# Reshaping a nanobody against the helical face of RlmH

The surface covered by this nanobody is mostly helical, a patch of small and branched hydrophobic side chains bordered by tyrosines and acidic residues. It belongs to RlmH, the 23S rRNA (pseudouridine(1915)-N(3))-methyltransferase, from Clostridiaceae. Nothing here was measured: the structures and outcomes all came from a predictive model.

Target sequence: MTIHLLCLGTLKENYLKDAQRDLVASLVRKNGINSCQIIEFNEEPLNEQASQGQIQSALAMEATRIREKIPKNARLICLDINGKPAKPDFFAAVRTKMQDIGQTDLVLIIGGSNGIHESLKRQAKHRISFSHLTYPHQLFRIALLEALALYL

Starting nanobody: QVQLVESGGGSVQAGGSLRLSCAASGQTIIIFVMGWFRQAPGKEREGVAALRILLGVPYYADSVKGRFTVSLDNAKNTVYLQMNSLKPEDTALYYCAAALLPRRGGLRPANYAYWGQGTQVTVSA

The two are predicted to dock like this:
Amino acid sequence: MTIHLLCLGTLKENYLKDAQRDLVASLVRKNGINSCQIIEFNEEPLNEQASQGQIQSALAMEATRIREKIPKNARLICLDINGKPAKPDFFAAVRTKMQDIGQTDLVLIIGGSNGIHESLKRQAKHRISFSHLTYPHQLFRIALLEALALYL
Amino acid sequence: QVQLVESGGGSVQAGGSLRLSCAASGQTIIIFVMGWFRQAPGKEREGVAALRILLGVPYYADSVKGRFTVSLDNAKNTVYLQMNSLKPEDTALYYCAAALLPRRGGLRPANYAYWGQGTQVTVSA
Repeated sequence: MTIHLLCLGTLKENYLKDAQRDLVASLVRKNGINSCQIIEFNEEPLNEQASQGQIQSALAMEATRIREKIPKNARLICLDINGKPAKPDFFAAVRTKMQDIGQTDLVLIIGGSNGIHESLKRQAKHRISFSHLTYPHQLFRIALLEALALYL
Repeated sequence: QVQLVESGGGSVQAGGSLRLSCAASGQTIIIFVMGWFRQAPGKEREGVAALRILLGVPYYADSVKGRFTVSLDNAKNTVYLQMNSLKPEDTALYYCAAALLPRRGGLRPANYAYWGQGTQVTVSA
């Protein structure tokens, strides 16, 4: 299995980069996990006074760039605050299903400050949340990697 | 730099309860795992409980499972150890510890970078 983590934004602090590297190393040591690829995308710039229409246009442009990096026949998961809360058994069940149908690519999308465009959410097989307290955007990626390392 | 301060220790009779607190302060570095450890006189320091902060996932030593509960208060940046059904064997100096890498943690002291000074728990028969 190849894991593709498609993230809006970059990690800015060294301790977060260290945590990411540590978790990716732990994740690829799991049996049946071949690699974990992380692709960072820039958020489309918006001013503080942006209208909902301007926000939706920015999200659509982000979605276009993200979609170009989704492999064919991939299982797609969107991280969405309004998604179904992920229990520990969710990731193991996804892995089992992918094995059953011969799916080799798992794609997880982490949106930026304004979330993920609806077109990507509709394309996703799963829309999940962690039901955690509000994290700074960069910590959410680390929490997701930790969950994958533990439960996938 | 991370500073850890334990509180809530004391003396109780067997069957009693105590709640320990560990307040974290200092630099804005994220703590990924908080651990509780104990050391009785003449014994090695042993792991009691740990909490993965981002996921809220706890670990417990077999000797305390079902009796102790670890929890987090995000608003106060404080981790608690609720100790119920206390036994004389639980008498020890209790430490909290912090790990700054997510896969570091569990119940091994060597995985923790920062330590509190400890709070005494004494359980009389």

Numbering runs sequentially along each chain, with no antibody scheme. At the start, the nanobody's CDR1 loop lay over target Tyr15, Ala19, Leu139 and Ile142. CDR2 reached from target Tyr135 to Leu150, and CDR3 covered target Asp18, Ala19, Asp22 and Leu23. A script chose the replacements, and each mutant was built on the running best and compared with it.

## I30N and L54F

Binder Ile30 in CDR1 rested against target Tyr15 and Leu139. Binder Leu54 in CDR2 touched target Tyr135, Ile142 and Ala143, and its backbone hydrogen-bonded to that tyrosine.

The calculation strongly disfavored this mutant and found no reliable placement for it. Asparagine may have been too polar for its surroundings, or phenylalanine too bulky, but the two effects could not be separated.

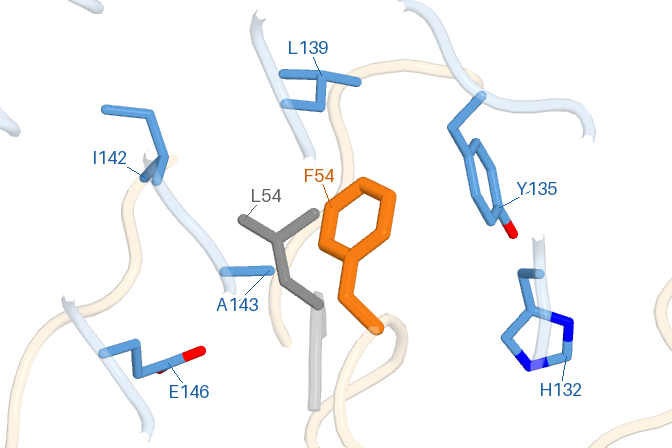
L54F near target Tyr135, Ile142 and Ala143, with the old side chain in gray, the new one in orange and target residues in blue. Dashes in these pictures mark polar contacts in a single prediction; the text follows the consensus of the predictions, so the two can differ.

## L101R and P102F

In the binder's CDR3, Leu101 lay against target Asp18, and Pro102 against target Ala19 and Leu23.

This pair was predicted to boost binding, and the mutant became the running best. Arg101 kept the Asp18 contact and formed a salt bridge with target Asp22, despite the nearby positive charge of target Arg21. Phe102 retained proline's partners, reached target Ile142 and Glu146, and made a backbone hydrogen bond to Asp22. Either replacement could have helped: arginine complements an acidic edge, and an aromatic ring can span neighboring helices.

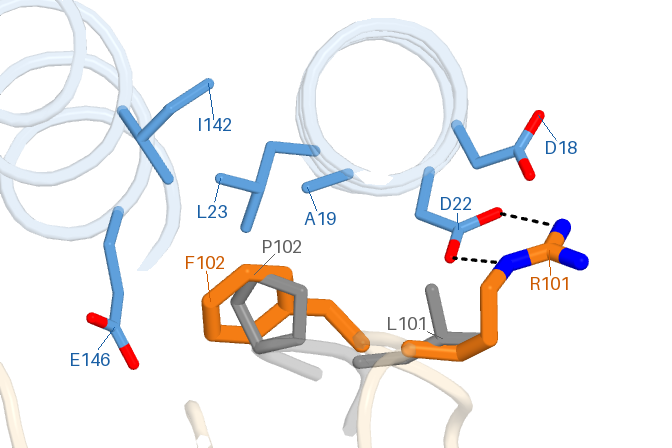
L101R and P102F with target Asp18, Ala19, Asp22, Leu23, Ile142 and Glu146.

## R52K and L55F

Binder Arg52 formed a salt bridge with target Glu146 and leaned on target Leu150. Its CDR2 neighbor Leu55 covered target Ala143, Glu146 and Ala147.

The mutant scored far below the running best. It adopted a different pose, with Lys52 lacking a steady partner and Phe55 against target Ala86, Lys87, Pro88, Phe130 and Tyr151. Lysine preserves the charge but not arginine's broad hydrogen-bonding head, which may have mattered, as may the added bulk at position 55.

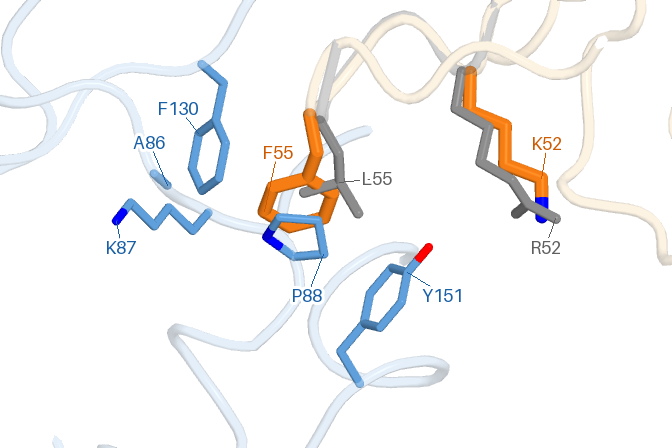
R52K and L55F near target Ala86, Pro88, Phe130 and Tyr151, with the old binder laid onto the new pose.

## I30D and L55K

In the running best, binder Ile30 touched target Leu139, while binder Leu55 still sat over target Ala143, Glu146 and Ala147.

Predicted binding diminished sharply, and no dependable pose emerged. Both replacements put charges against largely nonpolar surface, where shedding water is costly. The chance for lysine to pair with Glu146 apparently did not compensate.

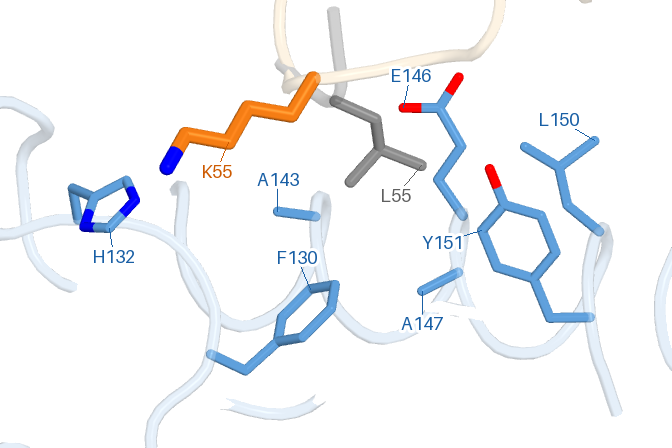
L55K laid onto the earlier pose, near target Ala143, Glu146 and Ala147.

## R101F and F102L

Binder Arg101 met target Asp18 and Asp22, and binder Phe102 stretched from target Ala19 and Leu23 to Ile142 and Glu146.

This combination was heavily disfavored, leaving the nanobody's position uncertain. Phenylalanine cannot form a salt bridge, and leucine offers less surface than a ring, so CDR3 may have lost both polar and hydrophobic support.

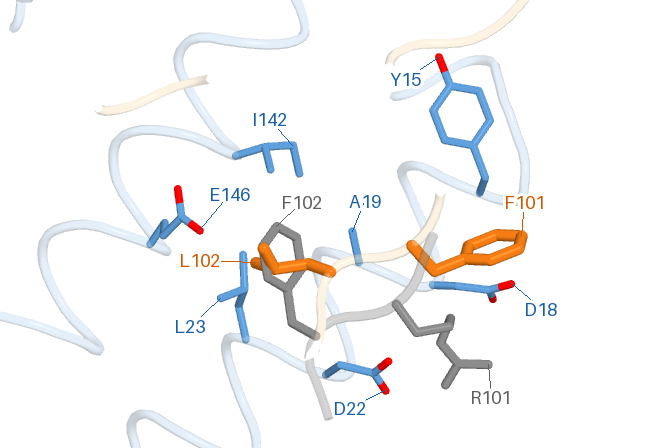
R101F and F102L with target Asp18, Ala19, Asp22, Leu23 and Ile142.

## T28I and R101Q

Binder Thr28 only grazed target Tyr15, while binder Arg101 held its salt bridge to target Asp22.

The result fell far below the running best. Ile28 found no lasting contact, and Gln101 merely brushed Asp22. Binder Phe102 also lost its backbone hydrogen bond, and binder Ile30 left target Leu139. Removing the charge at 101 is a plausible cause, consistent with the previous mutant, although neither changed that position alone.

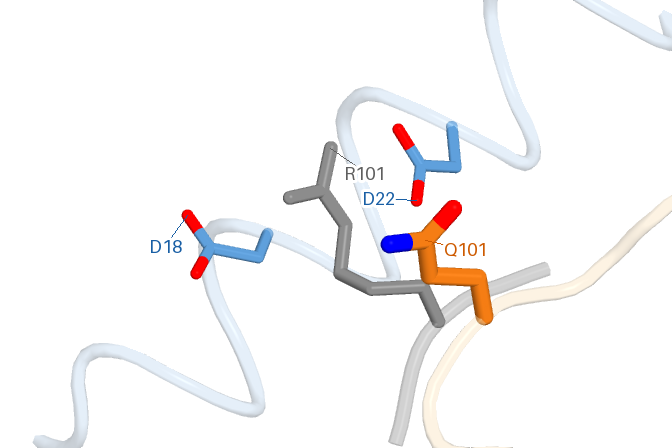
R101Q beside target Asp18 and Asp22.

## R104A and G106V

Further along CDR3, binder Arg104 sat near the like charge of target Arg29. Binder Gly106 had no regular partner on the target.

The calculation favored this mutant, and both replacements were carried forward. Neither Ala104 nor Val106 made steady contact with the target. Alanine may have relieved electrostatic repulsion, and valine may have restricted a flexible loop.

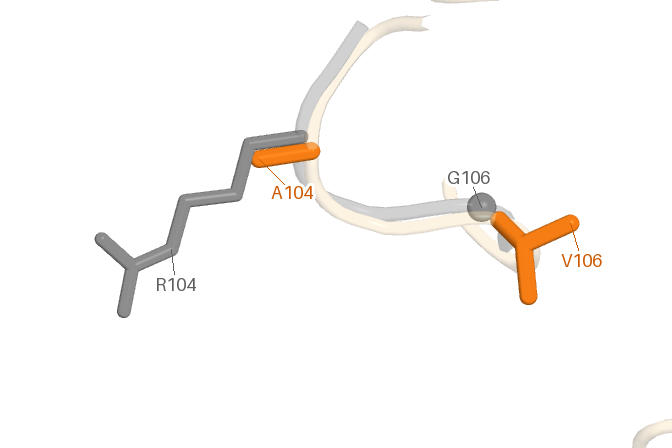
R104A and G106V, with no target residue close enough to be drawn.

## I30W and Y59L

Binder Ile30 lay on target Leu139, and binder Tyr59 in CDR2 just reached target Leu150.

Together, these replacements were predicted to diminish binding greatly. Trp30 settled against target Tyr15, and Leu59 had no consistent contact. Elsewhere, binder Phe32 traded Tyr15 for target Glu146, while binder Arg52 and Arg101 lost their close fit against target Glu146 and Asp18, respectively. The large indole may have nudged the loops out of register.

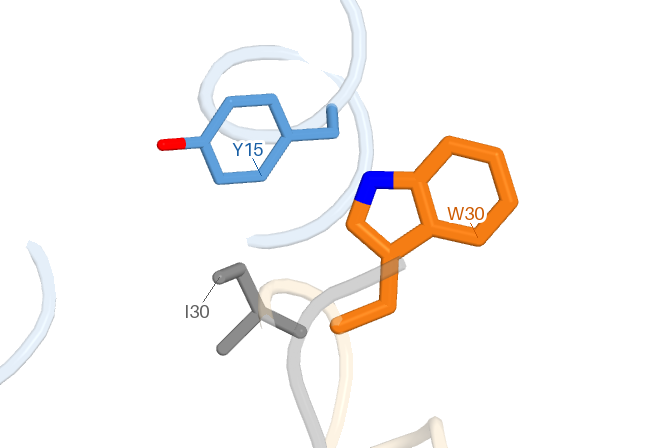
I30W beside target Tyr15, with the old binder laid onto the new pose.

## R52S and Y59L

Binder Arg52 paired with target Glu146 and rested on target Leu150, which binder Tyr59 also skimmed.

The mutant scored far below the running best and could not be placed with confidence. Serine has neither the reach nor the charge for the salt bridge, a likely explanation. However, Y59L also appeared in the previous mutant and may have contributed to both outcomes.

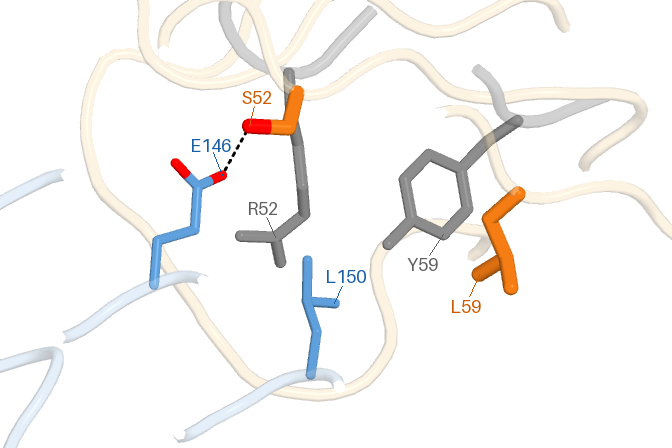
R52S and Y59L with target Glu146 and Leu150.

## F32K and L55P

Binder Phe32 in CDR1 nestled among target Tyr15, Ala19 and Ile142. Binder Leu55 covered the target helix at Ala143, Glu146 and Ala147.

The pair was strongly disfavored, with no convincing pose. Lysine would bring a charge into the hydrophobic center, while proline would shorten the side chain and constrain the CDR2 backbone. Either could have disrupted the fit.

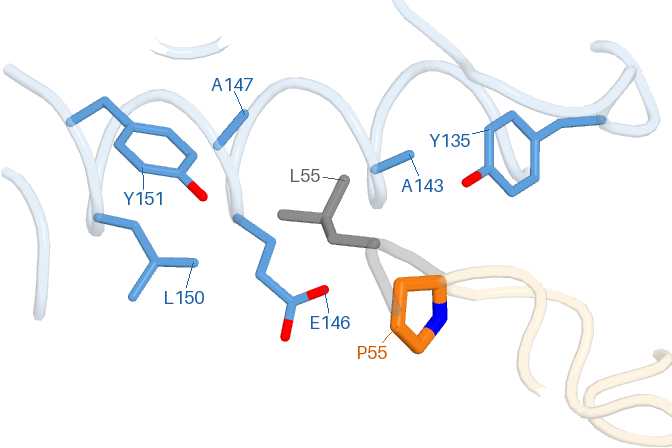
L55P near target Ala143, Glu146 and Ala147.

## I29S and L100V

Binder Ile29 leaned on target Tyr15, whereas binder Leu100 had no persistent contact with the target.

This mutant scored above the running best and took its place. Ser29 touched Tyr15 only lightly, Val100 still lacked a steady partner, and binder Ile30 shifted from target Leu139 to Tyr15. A smaller residue at 29 may have let CDR1 settle more comfortably, though the contacts do not clearly explain the gain.

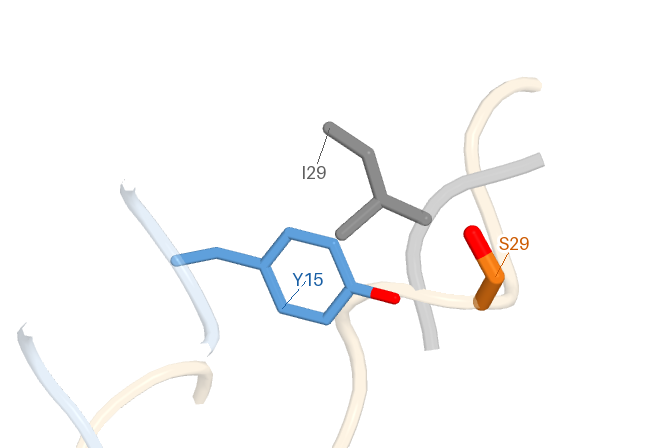
I29S beside target Tyr15.

## L55F and F102Y

Binder Leu55 touched target Ala143, Glu146 and Ala147, and binder Phe102 touched target Ala19, Leu23, Ile142 and Glu146.

The calculation disfavored the pair. Phe55 kept leucine's partners. Tyr102 gained a hydrogen bond to Glu146 but lost Ile142, and binder Arg52 no longer lay snugly against Glu146. The hydroxyl may have bought a polar contact at the expense of packing, although the larger ring at 55 could also be responsible.

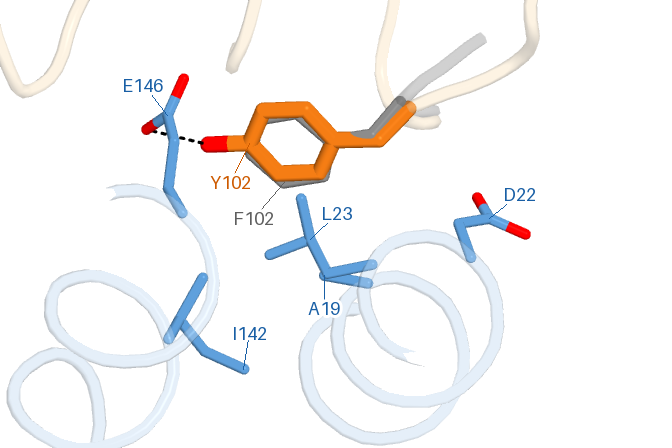
F102Y among target Ala19, Asp22, Leu23, Ile142 and Glu146.

## S29G and G105E

Binder Ser29 made glancing contact with target Tyr15, and binder Gly105 had no stable partner.

These replacements were predicted to diminish binding. Gly29 still brushed Tyr15, and Glu105 made no steady contact. Yet binder Phe32, Arg52 and Arg101 rearranged their contacts as they had with I30W and Y59L. Adding one glycine and removing another may have altered the loops' preferred shapes.

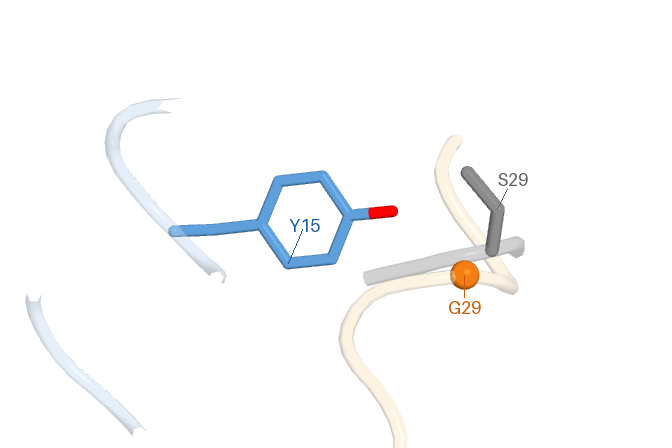
S29G beside target Tyr15.

## L54D and F102A

Binder Leu54 sat among target Tyr135, Ile142 and Ala143, while binder Phe102 linked Ile142 to the target helix bearing Ala19 and Leu23.

Predicted binding dropped steeply, and the pose was unresolved. Aspartate would place a charge in a hydrophobic niche, and alanine would remove the bridging ring, so the center of the interface probably suffered from both sides.

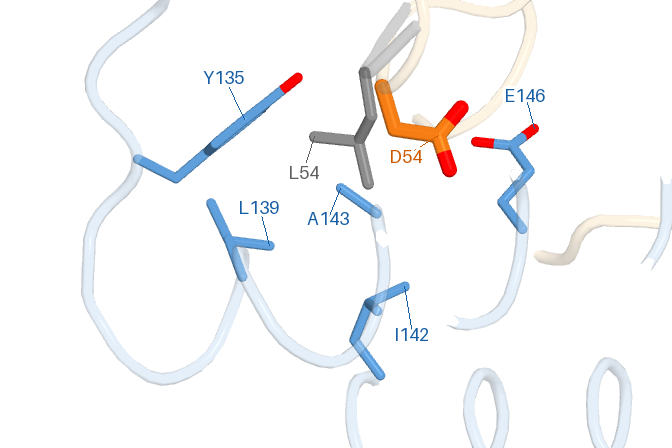
L54D laid onto the earlier pose, near target Tyr135, Ile142 and Ala143.

## L54R and V57A

Binder Leu54 occupied the same niche beside target Tyr135, and binder Val57 lightly touched target Tyr151.

The mutant scored far below the running best, with no trustworthy placement. Alongside the phenylalanine and aspartate variants, this suggests that position 54 suits a medium-sized, uncharged side chain, although each came with a second replacement.

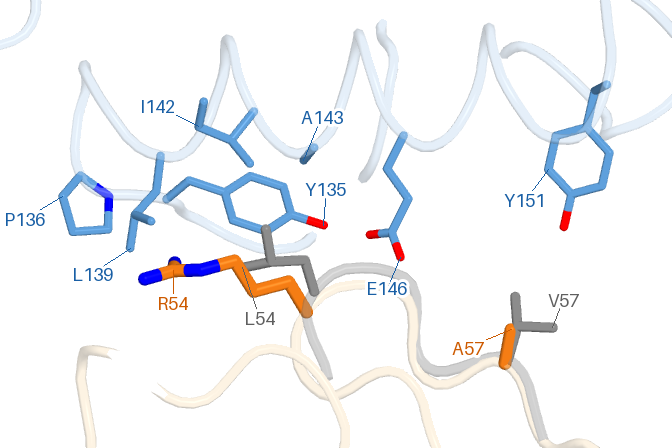
L54R and V57A laid onto the earlier pose, near target Tyr135, Ile142, Ala143 and Tyr151.

## The resulting design

The best design combined I29S, L100V, L101R, P102F, R104A and G106V. It scored far above the starting nanobody, and its interface was predicted with confidence.

Final sequence: QVQLVESGGGSVQAGGSLRLSCAASGQTSIIFVMGWFRQAPGKEREGVAALRILLGVPYYADSVKGRFTVSLDNAKNTVYLQMNSLKPEDTALYYCAAAVRFRAGVLRPANYAYWGQGTQVTVSA

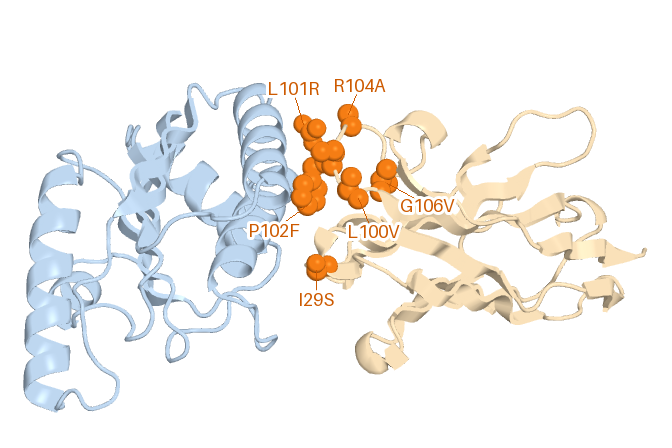
The final complex, with the target in pale blue, the binder in pale orange and side chains that differ from the start as orange spheres.

## What this surface wants from a binder

Because replacements came in pairs, the preferences of single positions are inferences. At the center, the predictions favor hydrophobic side chains: binder Phe32 and Phe102 over target Ala19 and Ile142, binder Leu54 and Leu55 around target Ala143, and binder Ile30 against target Tyr15. At the acidic edges they favor arginine, pairing binder Arg52 with target Glu146 and binder Arg101 with target Asp22.

On the periphery, the favored design has a small serine at binder position 29 and a neutral residue at 104, where arginine had approached target Arg29. The predictions argue against charges or extra bulk at binder positions 30, 54 and 55, against replacing either central phenylalanine, and against giving up either of those two arginine salt bridges.